# Substitutions in a nanobody against a Bacteroidales protein

The target was the tryptophan/threonine-rich plasmodium antigen C-terminal domain-containing protein from Bacteroidales.

Target sequence: MATKKLTNEFMEKILNDSAWKELSREFQWREQMLEKHKNKVDWKEISKNSNIVWTPSMLERFKKLIDWKELSKTSCETIISIECLEQFKDYWDWTELSRNRNLEFNYQMIDRLIDQWDWSELINLWRREELYNIDFLERYADKISSSKLQDSRLWQQLVENRTKELKQEVIE

Starting nanobody, numbered sequentially along the chain: QLQLVESGGGLVQAGGSMRLSCAASRNVDFPYMGWHRQAPGKQRELVAKILFGEINYADSVKGRFTISRDNTKNTVYLQMNSLKVEDTAVYYCAALTPSPVGFYWGQGTQVTVSS

All structures and binding outcomes described here were predicted by a model rather than measured.

## The CDR3 and CDR2 loops

When V101I was made in the binder's CDR3, predicted recognition of the target deteriorated. Neither the starting design nor this variant could be placed reliably on the target, so no contact explained the loss.

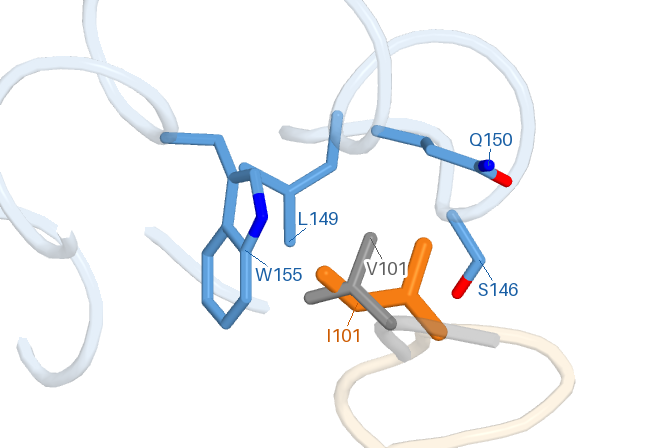
V101I, with the old side chain in gray, the new in orange, and target Ser146, Leu149, Gln150 and Trp155 in blue. The close-ups each come from a single predicted structure, whose polar contacts are dashed; the description keeps to bonds found in a majority of the models.

Carrying L51M in CDR2 and V101L in CDR3, the binder formed a weaker modelled interaction than the starting design. Its placement remained uncertain, and the effects of the two substitutions could not be separated.

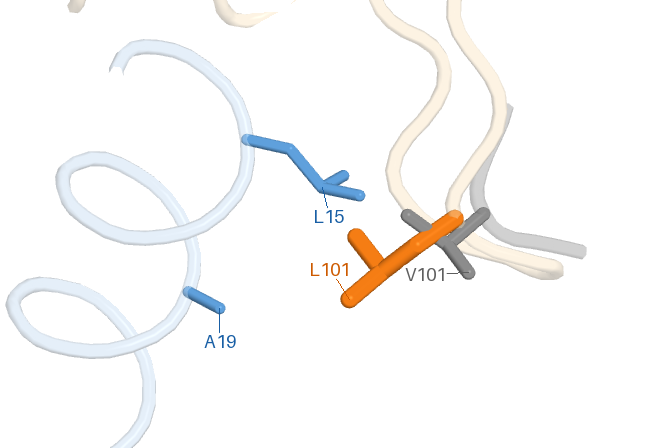
V101L, with the old binder laid onto the new pose, near target Leu15 and Ala19.

With T97S in CDR3, predicted affinity rose sharply, and this variant became the parent sequence for subsequent substitutions. The binder now adopted a defined pose, in which Ser97 only grazed target Trp155. So slight a contact hardly explained the gain; removing the threonine methyl group may instead have let the loop settle into a suitable shape.

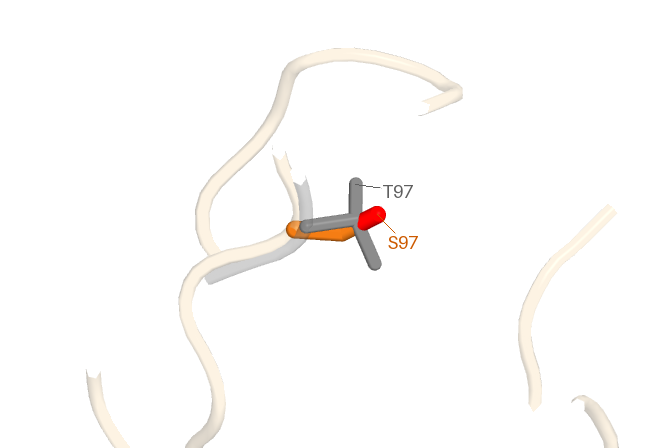
The T97S substitution, with no target residue near enough to be drawn.

Relative to the parent sequence, L96P greatly weakened the predicted association. Leu96 in CDR3 had rested against target Leu137 and Trp155, whereas the proline variant had no reliable placement. Proline probably both removed this hydrophobic contact and constrained the loop backbone.

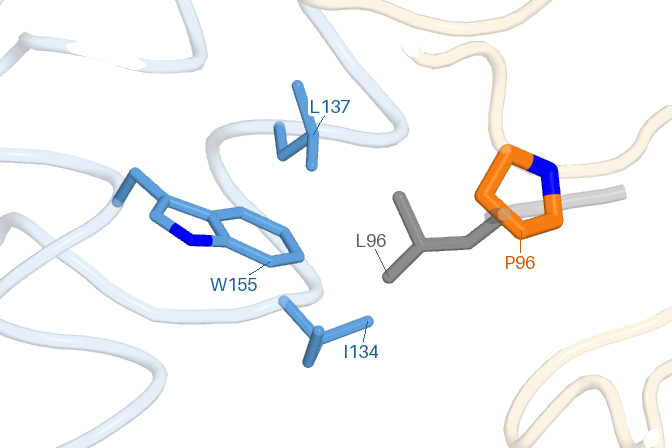
L96P laid onto the parent pose, with target Ile134, Leu137 and Trp155.

Computationally, the binder carrying F52L in CDR2 bound less favorably than the parent sequence. Leu52 lay against target Arg162, as Phe52 had, and binder Leu96 gained a contact with target Ile134. A flat aromatic ring may suit the arginine's guanidinium group better than a branched aliphatic chain does.

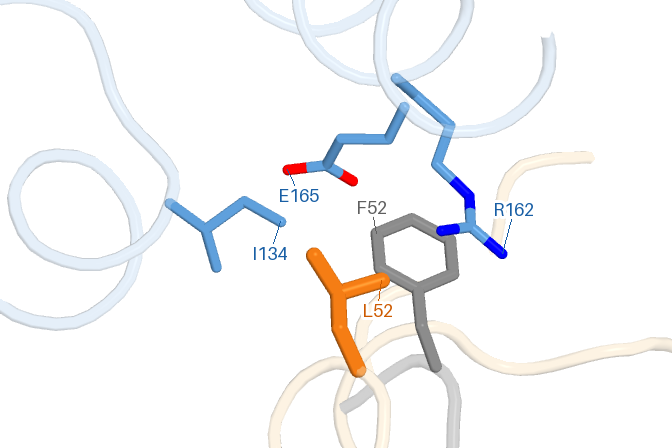
F52L beside target Ile134, Arg162 and Glu165.

## Positions across the three loops

For P31V in CDR1, the computed verdict was a large loss. Pro31 had made no persistent contact with the target, yet with valine the binding pose became uncertain. This suggested an indirect role, perhaps in holding CDR1 in shape.

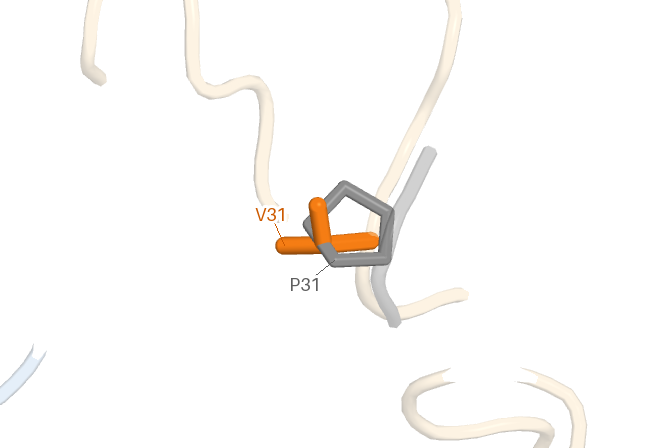
The P31V substitution, with no target residue near enough to be drawn.

When V101L and Y104D were made together, predicted recognition deteriorated severely. In the parent CDR3, Val101 had nestled against target Leu149, Gln150 and Trp155, while Tyr104 had only brushed target Ser146. The variant lacked a dependable pose, and this comparison alone could not assign the loss to either substitution.

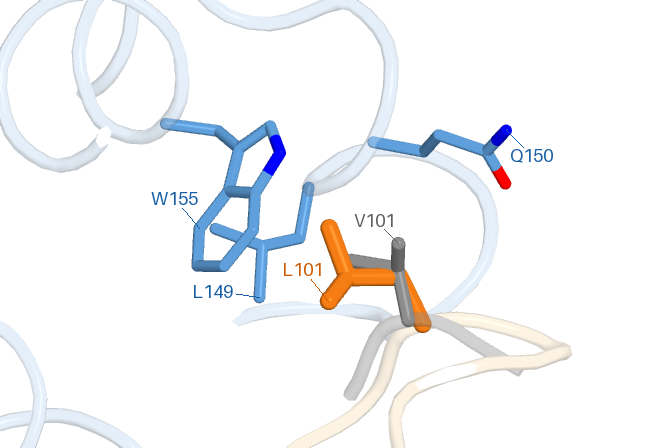
V101L in the double variant, with target Leu149, Gln150 and Trp155.

Carrying V101L alone, the binder formed a far weaker modelled interaction than the parent sequence. Leucine was thus sufficient to unsettle the pose, leaving the effect of Y104D unknown. Together with the earlier isoleucine result, this suggested that the site at target Leu149, Gln150 and Trp155 had little room beyond that filled by valine.

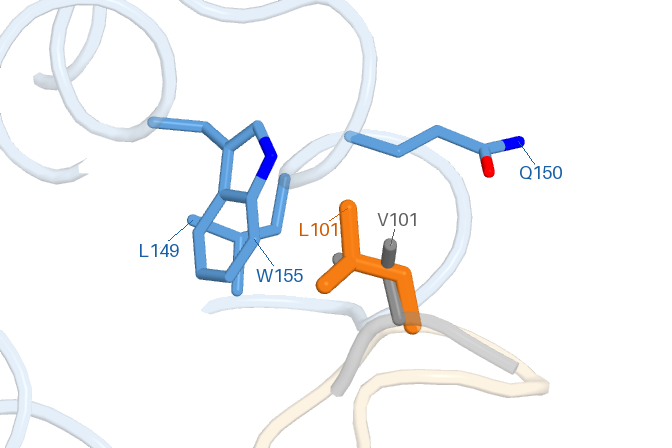
V101L alone, with target Leu149, Gln150 and Trp155.

With K49Y in CDR2, predicted affinity fell steeply. Lys49 had formed salt bridges with target Asp135 and Glu138, and the tyrosine variant could not be positioned with confidence. A neutral ring presumably could not replace a positive charge beside these carboxylates.

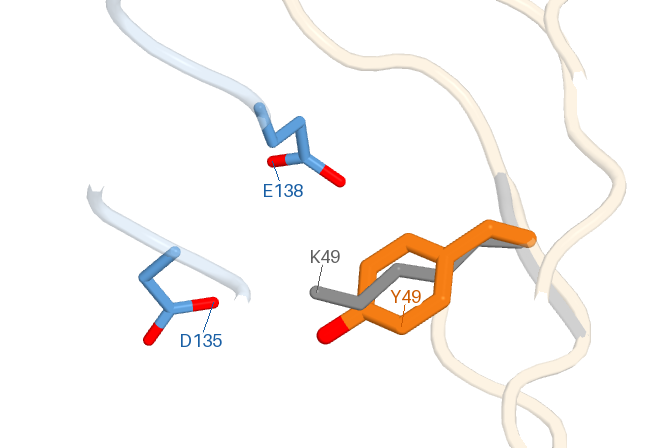
K49Y laid onto the parent pose, with target Asp135 and Glu138.

## The surface around target Ile134

Relative to the parent sequence, L51Y strengthened the predicted association and was carried forward alongside T97S. Both leucine and tyrosine at this CDR2 position lay against target Ile134. No new partner accounted for the gain, although the broader ring may have covered the isoleucine more fully.

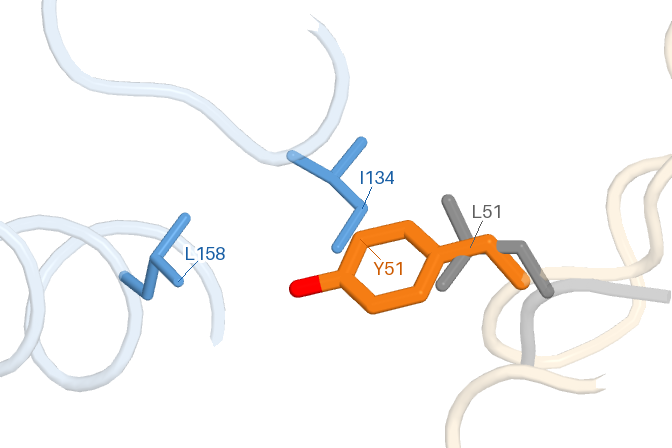
L51Y beside target Ile134 and Leu158.

Computationally, the binder carrying Y32L in CDR1 bound less favorably than the new parent sequence. Tyr32 had contacted target Ile134 and Glu138 and formed a hydrogen bond to the latter. Leucine kept the packing but lacked the bond, and binder framework residues His36 and Leu46 lost contact with Glu138. The tyrosine hydroxyl may therefore have helped to position this glutamate.

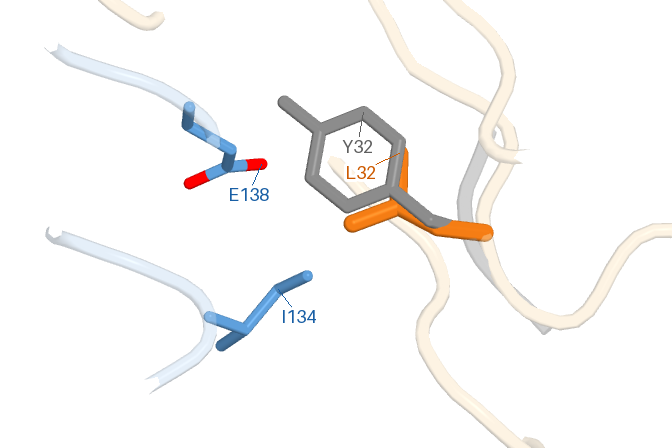
Y32L beside target Ile134 and Glu138.

For F52R, the computed verdict was a large loss. Like phenylalanine, binder Arg52 lay against target Arg162, and it added a salt bridge to target Glu165. However, it also brought two positive charges close together, which, with the loss of the ring, probably outweighed the new bridge.

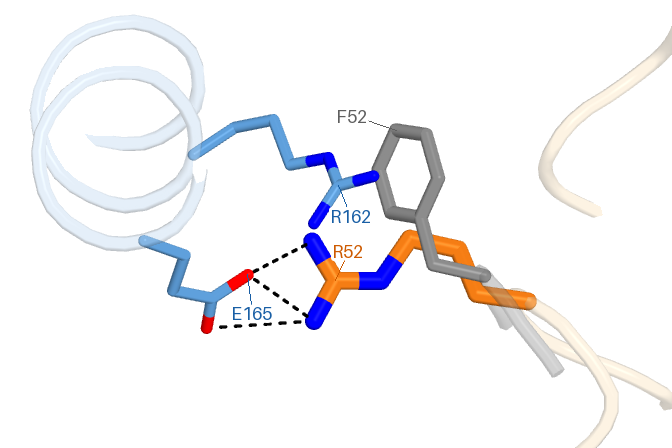
F52R beside target Arg162 and Glu165.

When Y51W was made, predicted recognition continued essentially unaltered, and the parent sequence kept Tyr51. Either ring rested on target Ile134, so the larger indole appeared to be tolerated without adding anything useful.

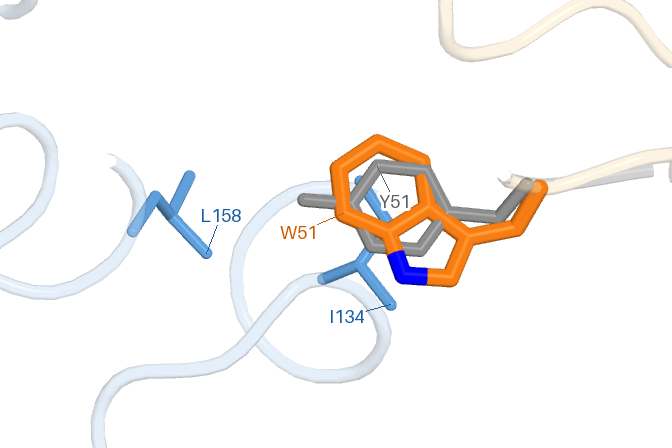
Y51W beside target Ile134 and Leu158.

## CDR3 and the target helices

Carrying L96Q and G102L, the binder formed a far weaker modelled interaction than the parent sequence. Leu96 had engaged target Leu137 and Trp155, and Gly102 had lightly touched target Ser146 and Leu149; the variant had no well-defined pose. A polar amide may have suited the hydrophobic patch poorly, or leucine may have crowded the loop, but neither change was tested alone.

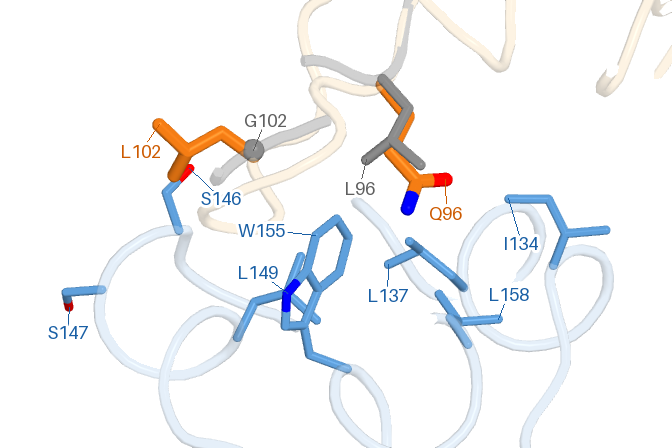
L96Q and G102L laid onto the parent pose, with target residues including Leu137, Ser146, Leu149 and Trp155.

## The CDR2 and CDR1 side of the interface

With K49R and F52Y, predicted affinity rose, and both substitutions entered the parent sequence. Binder Arg49 preserved the salt bridges to target Asp135 and Glu138, while Tyr52 stayed against target Arg162. Arginine may have spanned the carboxylates better, or tyrosine may have paired better with Arg162, but the partners were unchanged and neither substitution could be credited individually.

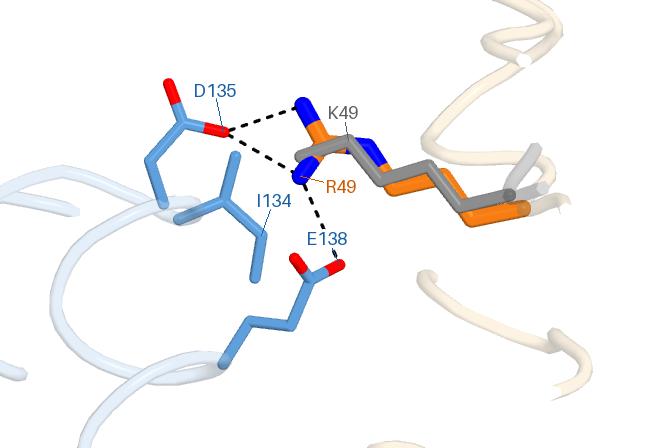
K49R beside target Ile134, Asp135 and Glu138.

Relative to this parent sequence, Y32R greatly weakened the predicted association. Binder Arg32 exchanged the hydrogen bond to target Glu138 for a salt bridge and no longer touched target Ile134. Elsewhere in the binder, Arg49 gained packing against Glu138, while His36 and Leu46 lost theirs. As with leucine, the replacement seemed unable to combine tyrosine's hydrophobic and polar roles.

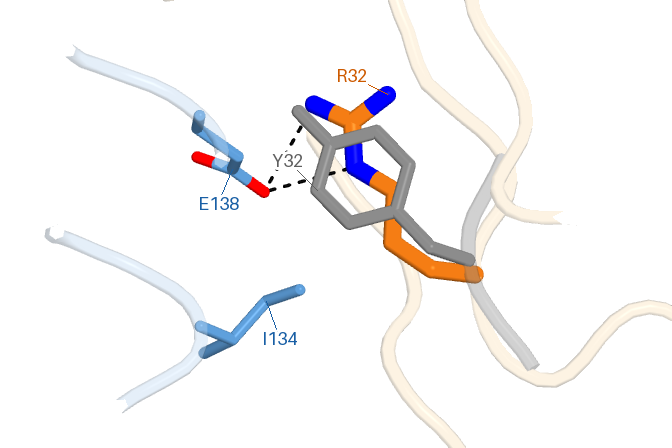
Y32R beside target Ile134 and Glu138.

Computationally, the binder carrying Y51R and Y52E bound far less favorably than the parent sequence. Arg51 kept the contact with target Ile134 and added a salt bridge to target Asp135. Glu52, however, lost the contact with target Arg162 and sat near the like charge of target Glu165, while binder framework Trp105 lost its hydrogen bond to target Asp142. Repulsion and the removal of both rings were plausible causes that could not be separated.

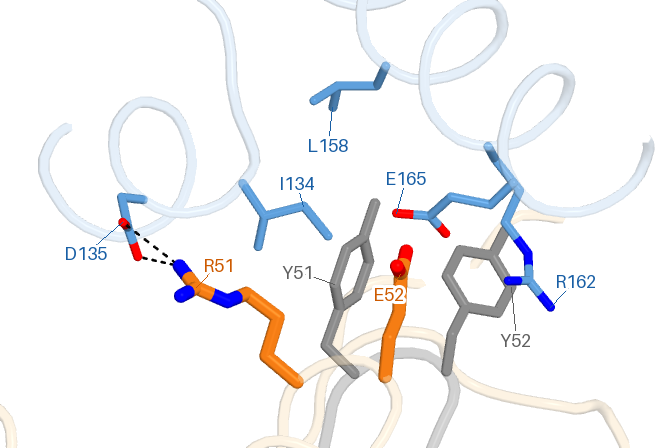
Y51R and Y52E with target Ile134, Asp135, Leu158, Arg162 and Glu165.

For Y51W, now alongside Arg49 and Tyr52, the computed verdict was neutral, and Tyr51 was retained. Tryptophan again took over the contact with target Ile134, supporting the inference that either aromatic side chain could serve here.

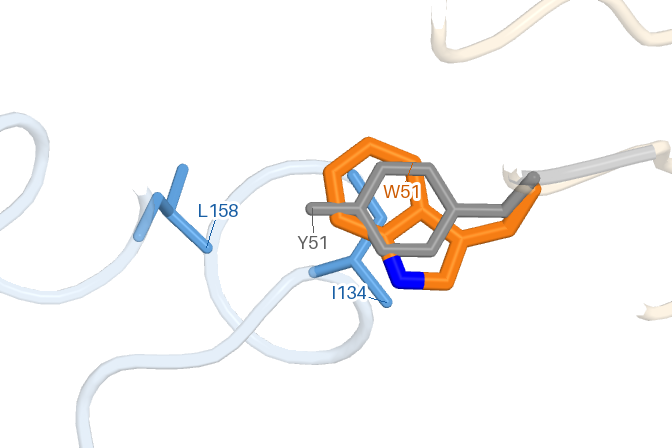
Y51W with target Ile134 and Leu158.

## The interface as a whole

The best design combined K49R, L51Y, F52Y and T97S. It was predicted to bind far better than the starting design, although its interface was modelled with only moderate confidence.

Final sequence: QLQLVESGGGLVQAGGSMRLSCAASRNVDFPYMGWHRQAPGKQRELVARIYYGEINYADSVKGRFTISRDNTKNTVYLQMNSLKVEDTAVYYCAALSPSPVGFYWGQGTQVTVSS

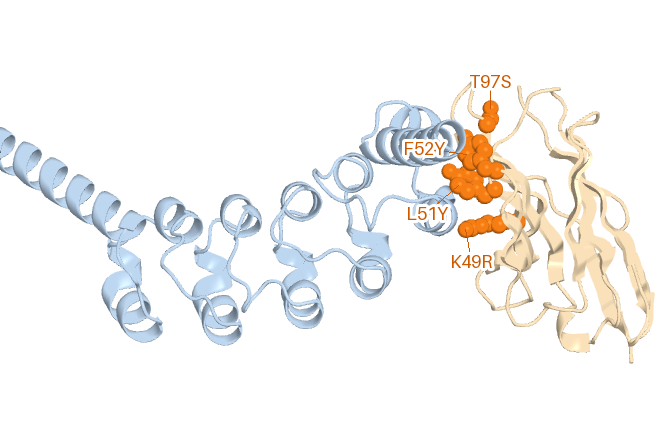
The final complex, with the target in pale blue, the binder in pale orange and the side chains that differ from the start as orange spheres.

On this helical target surface, the predictions favored a closely fitting hydrophobic CDR3: Leu96 against target Leu137 and Trp155, Val101 against Leu149, Gln150 and Trp155, and Phe103 against Leu137, Glu138 and Ala141. They also favored binder Ser97 and Pro31, probably for loop shape.

Around target Asp135 and Glu138, the preferred binder offered a positive side chain at position 49 and a hydrogen-bonding tyrosine at 32. Aromatic rings were favored at 51, against target Ile134, and at 52, against target Arg162. The binder framework, which was not varied, completed the interface: His36 and Leu46 touched target Glu138, while Arg44 formed a salt bridge and Trp105 a hydrogen bond with target Asp142.

The predictions disfavored enlarging binder Val101, placing proline at 96, replacing Pro31 or Tyr32, removing the charge at 49 and introducing a charge at 52. No variant that traded an aromatic contact for a new salt bridge was predicted to benefit.